# Substitutions in a minibinder against a pyridoxamine 5'-phosphate oxidase family protein

The target is a pyridoxamine 5'-phosphate oxidase family protein from Veillonellaceae, or possibly one domain of it: MRRRDREETRREEIINIIAAADCCRLGLIDDDGLAYSVPLNFAFVEEGDFGVFYFHGAAQGKKIDLVNRSLRASFEMDTRHKLLPAEKACGHSYAFASLMGKGNVSVVGDTREKYDALGLLMQQVTGKAGWSIPEEALKSVGVIKLQVTEWSCKVHV

The starting design is a minibinder of 76 residues: GREEIIAFLREYLERKAEAEELGRPSEISPPEFERYERLLSELPPEARRRFQIVAFVAMFGSAAAAQKFLEAAVAQ

Co-folded model of the target and the binder:
Amino acid sequence: MRRRDREETRREEIINIIAAADCCRLGLIDDDGLAYSVPLNFAFVEEGDFGVFYFHGAAQGKKIDLVNRSLRASFEMDTRHKLLPAEKACGHSYAFASLMGKGNVSVVGDTREKYDALGLLMQQVTGKAGWSIPEEALKSVGVIKLQVTEWSCKVHV
Amino acid sequence: GREEIIAFLREYLERKAEAEELGRPSEISPPEFERYERLLSELPPEARRRFQIVAFVAMFGSAAAAQKFLEAAVAQ
Repeated sequence: MRRRDREETRREEIINIIAAADCCRLGLIDDDGLAYSVPLNFAFVEEGDFGVFYFHGAAQGKKIDLVNRSLRASFEMDTRHKLLPAEKACGHSYAFASLMGKGNVSVVGDTREKYDALGLLMQQVTGKAGWSIPEEALKSVGVIKLQVTEWSCKVHV
Repeated sequence: GREEIIAFLREYLERKAEAEELGRPSEISPPEFERYERLLSELPPEARRRFQIVAFVAMFGSAAAAQKFLEAAVAQ
């Protein structure tokens, strides 16, 4: 018998769920009025009551154009427990958590903020800090910022 | 060496392009990243910079953009 959904409101638990997620699905409104949903790697920085997500992508394109027009976006992420090999893991019982919310979305224009955000993204990907980002690479990548204004979290046990 | 890092980046970019077609994020694992760092360290400094640019764009940009940088680095 499975347990029912529960809302999770404890900030520290929500932060742990964000840290466990592999990607974030950014929701934008397309030109035809339908949702355009994009799965992205992300970095998260705590700020105020919620926080800020940073996403990467090409410096130009549909995603960037929609961000500049919409100014608002939704997001969703989930943690799926994976079956892991053997005794180490453990992971044969499941808990599933999802976080969804909304915020103010923009393309990062400030060179220092862009550099810092890419360093955080690099840290999230590699586990290492202190990256030096070549100028040519910096020009070829875009950074999207989502300042979260509301979220709700559900967990399954 | 140079041939090894080129092969590594080509393989990674093939995976990334496939993930992009499927709408999925691309990932590099910690062991893959460590291997990349070792291969890179075997190169002269100027070549290192070219392949560092390729790898960065491969991680954070599009496969198409990274492929262009790779082709430029290989041509030299």

The site on the target combines helices, strands and loops. One helical stretch carries L118, L121, M122, Q124, V125 and T126, and another carries E136, A137 and S140. The loop between them holds K128, W131, I133 and P134. Strands contribute P39, L40, H56, G57 and V141, and other loops add D22, C23, N41 and A58.

All structures and binding effects described here are computed, and none of these binders has been made or measured. Each candidate is built from the current lead, meaning the best design so far, and compared with it. The first lead is the starting design, which has no reliable modelled placement on the target.

Candidate 1. The binder substitutions E27A, in a loop, and F60Y, in helix 3, are together predicted to be neutral. The first removes a negative charge, and the second adds a hydroxyl to an aromatic ring. Neither design is placed reliably on the target, so contacts cannot explain the result. The starting design remains the current lead.

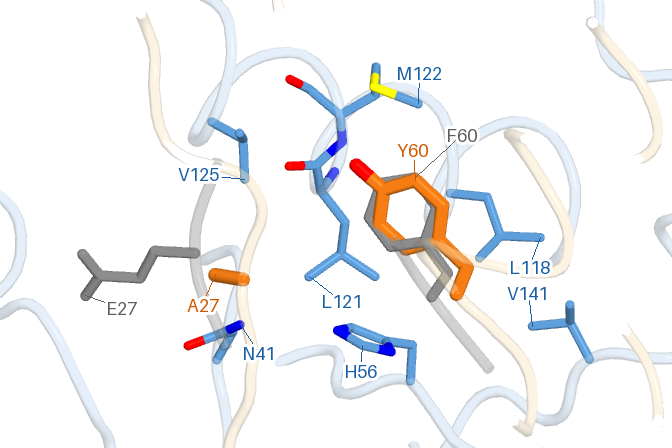
Binder substitutions E27A and F60Y, with old side chains in gray, new ones in orange, and target residues including N41, H56, M122 and V125 in blue. Here and below, any dashes link polar atoms that lie close in one sampled model; some don't hold up in repeat predictions, and the text doesn't count them.

Candidate 2. With F60Y alone, predicted affinity is lower. The placement is still too uncertain to say what the extra hydroxyl meets. Comparison with candidate 1 suggests that E27A offsets a cost of the tyrosine, which illustrates how a neutral pair can hide opposing effects. F60 stays.

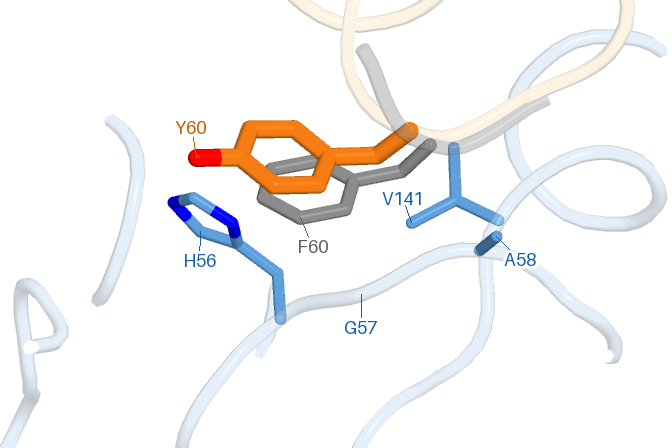
F60Y with target H56, G57, A58 and V141, the old binder superimposed on the new pose.

Candidate 3. I53R, in helix 3, is predicted to be deleterious. A branched hydrophobic side chain gives way to a long, positively charged one. Without a dependable pose for either design, the penalty cannot be traced to any contact, and the substitution is dropped.

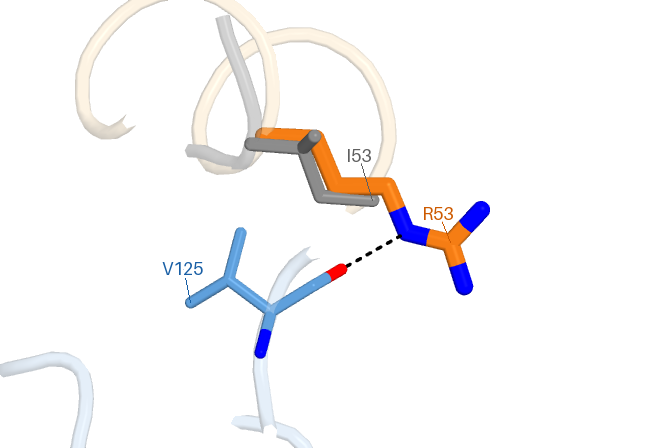
I53R with target V125, the old binder superimposed on the new pose.

Candidate 4. The loop substitution E27R is predicted to be strongly beneficial. The binder now has a credible pose, in which R27 lightly brushes target D22 and N41. A plausible reading is that glutamate is repelled by the acidic D22, whereas arginine complements it. That would also fit the apparent help from alanine in candidate 1, although such light contact hardly accounts for the whole gain. This candidate becomes the current lead.

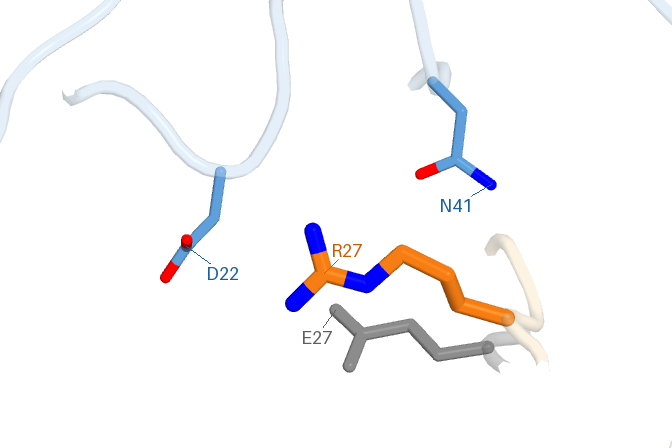
E27R with target D22 and N41.

Candidate 5. Predicted affinity is higher with F69H, in helix 4. The phenylalanine rests against target S140, and the histidine donates or accepts a hydrogen bond there instead. A ring with polar nitrogens probably suits the serine hydroxyl better than a purely hydrocarbon ring does. F69H joins E27R in the current lead.

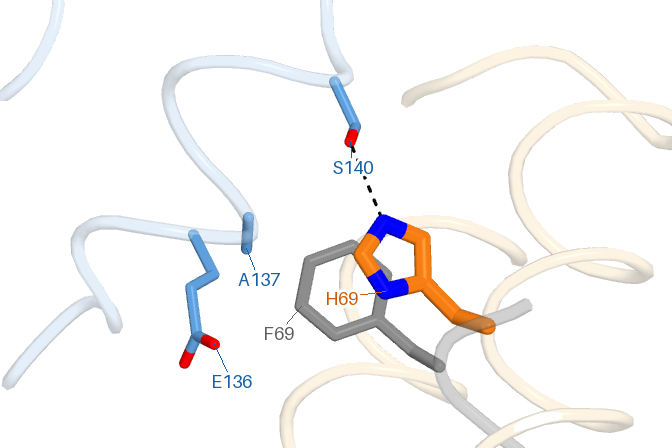
F69H with target E136, A137 and S140.

Candidate 6. P25L, in the same binder loop as R27, is predicted to be very harmful. Proline lies against target P39 and L40, and leucine keeps those contacts while also reaching N41. Elsewhere, however, the backbone of binder S26 loses its hydrogen bond to N41, and binder F60 loses contact with target L118. Proline restricts backbone motion, so it may hold the loop in a useful shape that leucine cannot maintain. The lead is unchanged.

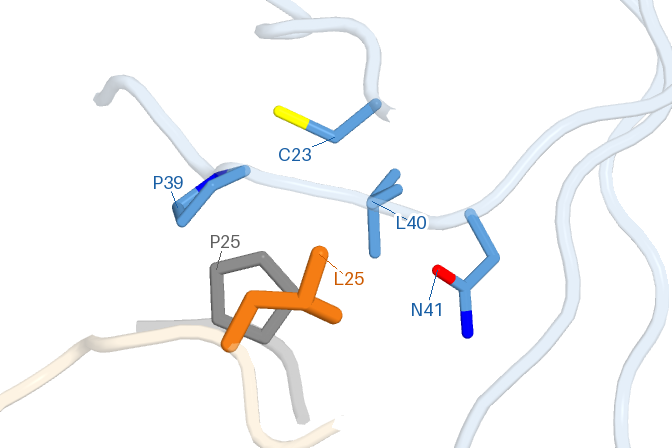
P25L with target C23, P39, L40 and N41.

Candidate 7. P25S gives much lower predicted affinity. Serine trades proline's packing for a hydrogen bond to the backbone of target P39, and binder R27 settles against N41. Yet the bond from binder S26 to N41 and the contact of binder F60 with L118 disappear again. Since a small polar residue and a larger hydrophobic one cause the same losses, the likely problem is giving up proline's constraint without enough in return. Serine is not kept.

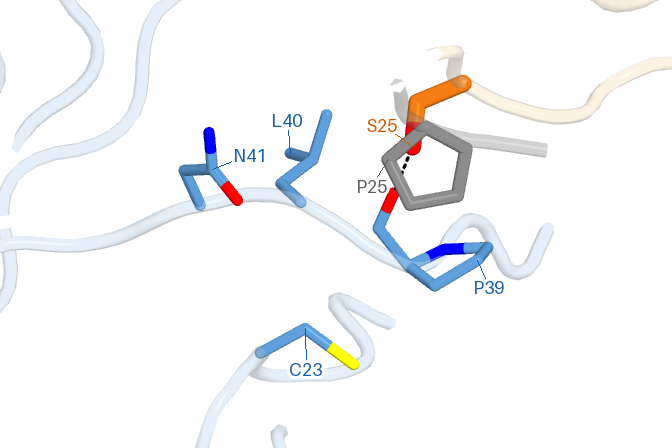
P25S with target C23, P39, L40 and N41.

Candidate 8. In helix 3, V57N is predicted to be strongly deleterious. Valine fits against target A137 and S140, while asparagine makes a hydrogen bond to S140 in place of that packing. Its binder neighbours suffer too: F56 leaves target M122, and F60 loses both its contact with V125 and its main-chain hydrogen bond with G57. Valine seems to help seat this helix, and a new hydrogen bond does not repay the disturbance. V57 stays.

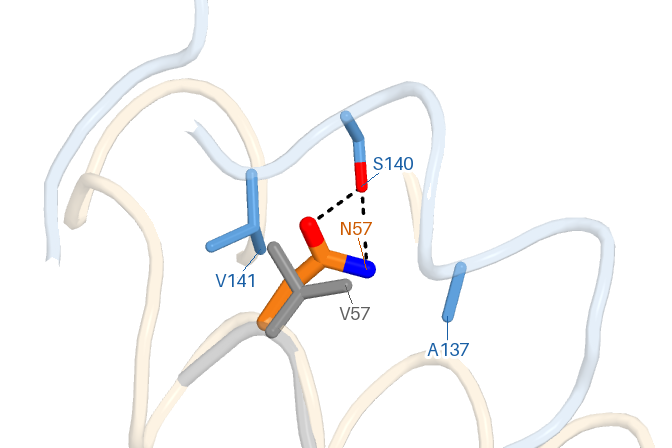
V57N with target A137, S140 and V141.

Candidate 9. P25W in the loop and F33L in helix 2 are jointly predicted to be helpful. Tryptophan keeps proline's contacts with target P39 and L40, extends across D22, C23 and N41, and hydrogen-bonds to N41. Its broad ring may anchor the loop well enough to replace proline's rigidity, as leucine and serine apparently cannot. L33 retains phenylalanine's contacts with target T126 and W131 and adds K128. Binder R27, E37 and M59 gain packing against V125, K128 and W131, respectively, while M59 leaves M122 and F60 leaves L118. The benefit cannot be assigned to either substitution alone, and both enter the current lead.

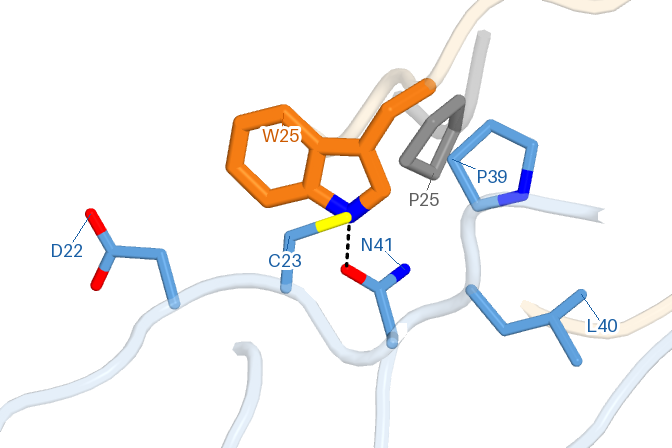
P25W with target D22, C23, P39, L40 and N41.

Candidate 10. Predicted affinity is much lower after the loop substitution R24L. Arginine only grazes target P39, and leucine makes no lasting contact, so the direct change is small. The larger losses fall on its neighbours: binder W25 comes away from target D22, and both the S26 backbone and R27 lose their hydrogen bonds to N41. Position 24 appears to support the loop's shape despite contributing little contact itself. The lead keeps R24.

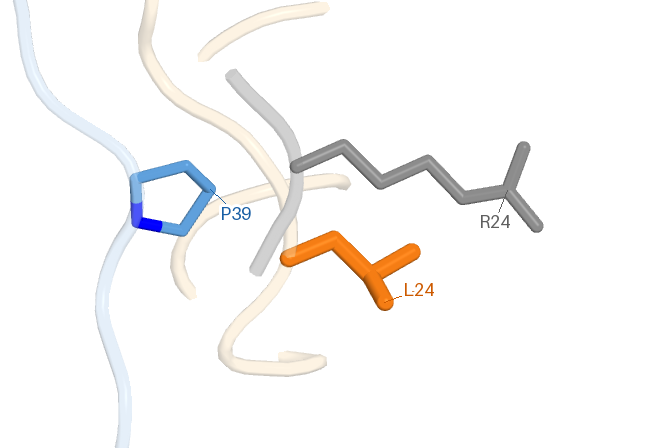
R24L with target P39.

Candidate 11. Combining W25L with E71D, in helix 4, is predicted to be very harmful. Leucine still touches target C23, P39 and L40, but lacks tryptophan's reach to D22 and N41 and cannot make its side-chain hydrogen bond. The bond from the binder S26 backbone to N41 also goes. Position 71 has no persistent target contact with either acidic residue. W25L is therefore the likelier cause, in keeping with candidate 6, though the pair does not isolate it. Neither is retained.

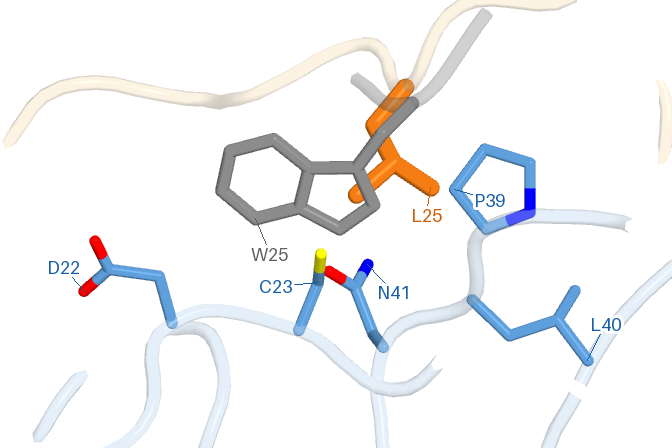
W25L with target D22, C23, P39, L40 and N41.

Candidate 12. With G23L and S26L together in the loop, predicted affinity is far lower. Glycine's faint contact with target P39 vanishes, and L26 lies against V125 in place of serine's backbone hydrogen bond to N41. Binder W25 also loses its packing against P39 and L40 and its hydrogen bond to N41. Bulky side chains at these small positions probably reshape the loop, but their separate effects are unknown. The current lead stands.

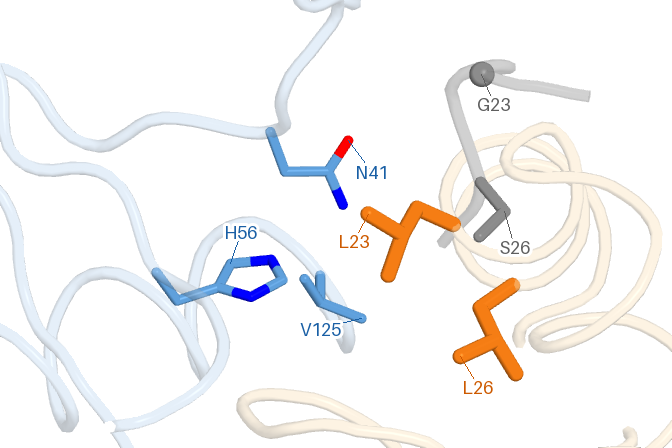
G23L and S26L with target N41, H56 and V125, the old binder superimposed on the new pose.

Candidate 13. R24K is predicted to be harmless. Lysine skims target P39 just as arginine does. Set beside R24L, this suggests that a long, positively charged or at least polar side chain suits the position, with no special need for arginine's guanidinium group. With no clear gain, the lead keeps R24.

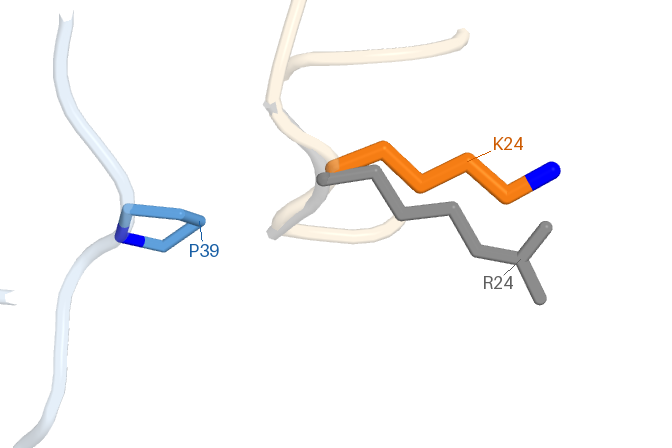
R24K with target P39.

Candidate 14. F60V, in helix 3, is predicted to be deleterious. Phenylalanine nestles among target H56, L121, M122, V125 and V141, and its backbone hydrogen-bonds to H56 and G57. Valine preserves much of this and picks up L118, but loses V125 and the bond to G57. Other contacts shift as well. Binder R27 gains target Q124, and binder I28 gains packing and a main-chain hydrogen bond with V125. Meanwhile R27 loses its bond to N41, E37 its packing against K128, and F56 its contact with L118. The smaller side chain probably fills this hydrophobic patch less well and lets the binder settle differently. F60 is retained.

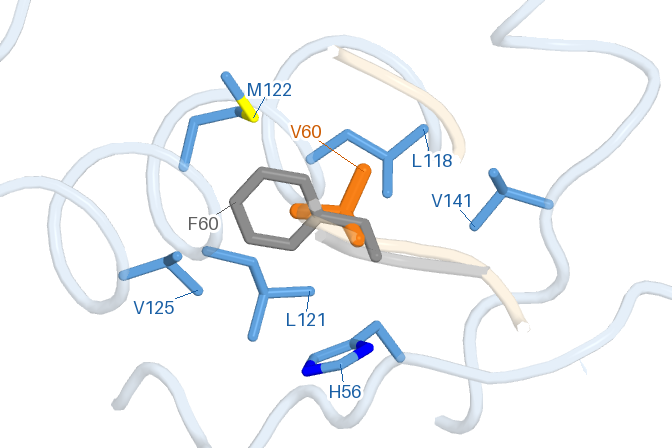
F60V with target H56, L118, L121, M122, V125 and V141.

Candidate 15. The helix 3 pair V57A and M59Q gives much lower predicted affinity. In the current lead, V57 meets target A137 and S140, and M59 lies against W131. After the substitutions, the binder can no longer be placed reliably. Shortening one hydrophobic side chain and making the other polar plausibly undermines the helix's packing, but there are no trustworthy new contacts to confirm this or divide the blame. Both are discarded.

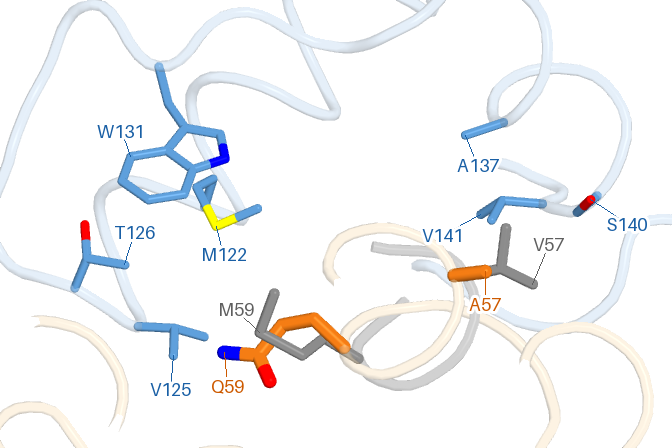
V57A and M59Q with target residues including M122, W131, A137 and S140.

Candidate 16. R49E, a charge reversal in helix 3, is predicted to be neutral. Arginine has only a glancing contact with target P134, glutamate has no steady partner, and binder I53 gains contact with A137. Position 49 seems to lie at the rim of the interface, where either charge is tolerated. The lead does not change.

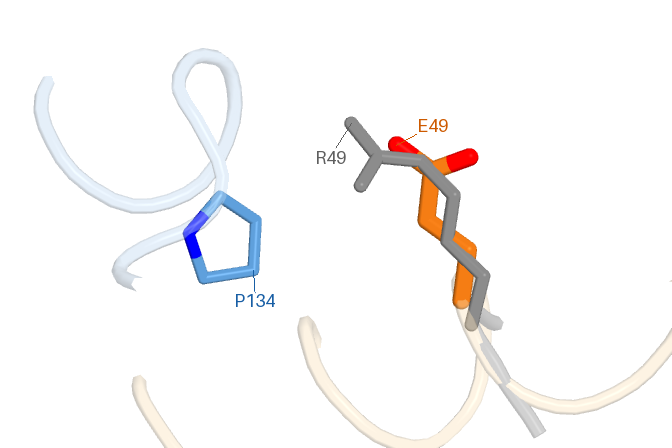
R49E with target P134.

Candidate 17. E37K, a charge reversal in helix 2, is predicted to be strongly deleterious. Glutamate lies against target K128 and forms a salt bridge with it, whereas lysine finds no stable contact and is probably repelled. Binder M59 regains target M122, but W25, the S26 backbone and R27 all lose their hydrogen bonds to N41. The salt bridge may thus help orient the whole binder. E37 stays.

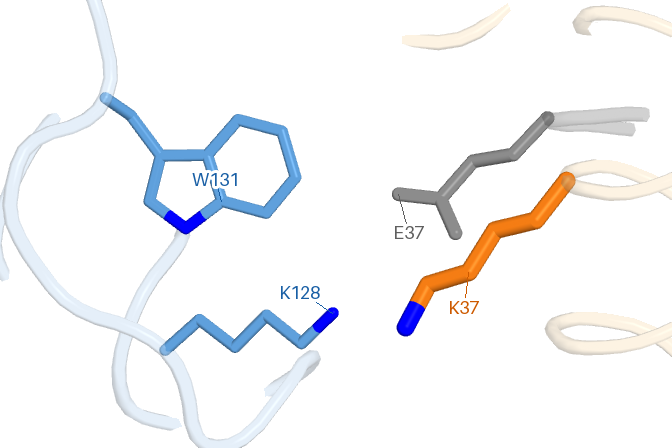
E37K with target K128 and W131.

The best design overall is candidate 9, which carries P25W, E27R, F33L and F69H. Its predicted affinity is much higher than that of the starting design, and its interface is modelled with confidence.

Its sequence is: GREEIIAFLREYLERKAEAEELGRWSRISPPELERYERLLSELPPEARRRFQIVAFVAMFGSAAAAQKHLEAAVAQ

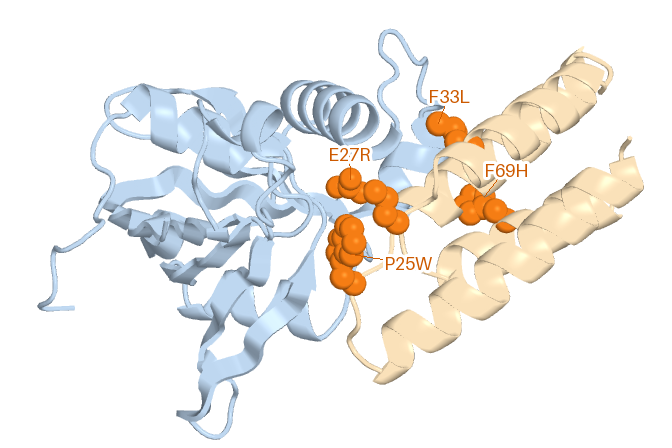
The whole final complex, with the target in pale blue, the binder in pale orange, and side chains that differ from the start as orange spheres.

The predictions favor a binder loop that gathers around target N41, with hydrogen bonds from W25, the S26 backbone and R27. Arginine at 27 gives the largest gain from a single substitution, and in the final model it forms a salt bridge with target D22. At 25, the favored design has a broad tryptophan ring spanning D22, C23, P39 and L40, although its benefit is seen only together with L33. Position 24 accepts arginine or lysine.

Along helix 3, the predictions favor hydrophobic side chains: phenylalanine at 60 against target H56, L121, M122, V125 and V141, and valine at 57 against A137 and S140. Binder I53, F56 and M59 extend this surface, though their individual contributions are less certain. Helix 2 supplies L33 near target W131 and an acidic residue at 37 for K128, while helix 4 is best served by a hydrogen-bonding histidine at 69 beside S140.

The changes to avoid, by these predictions, are leucine or serine at binder position 25, leucine at 24 or at 23 and 26 together, a negative charge at 27, a positive charge at 37, and smaller or more polar residues where 57 and 60 meet the target. A new local contact is a poor trade when it costs the loop its hold on N41 or disturbs the packing of helix 3.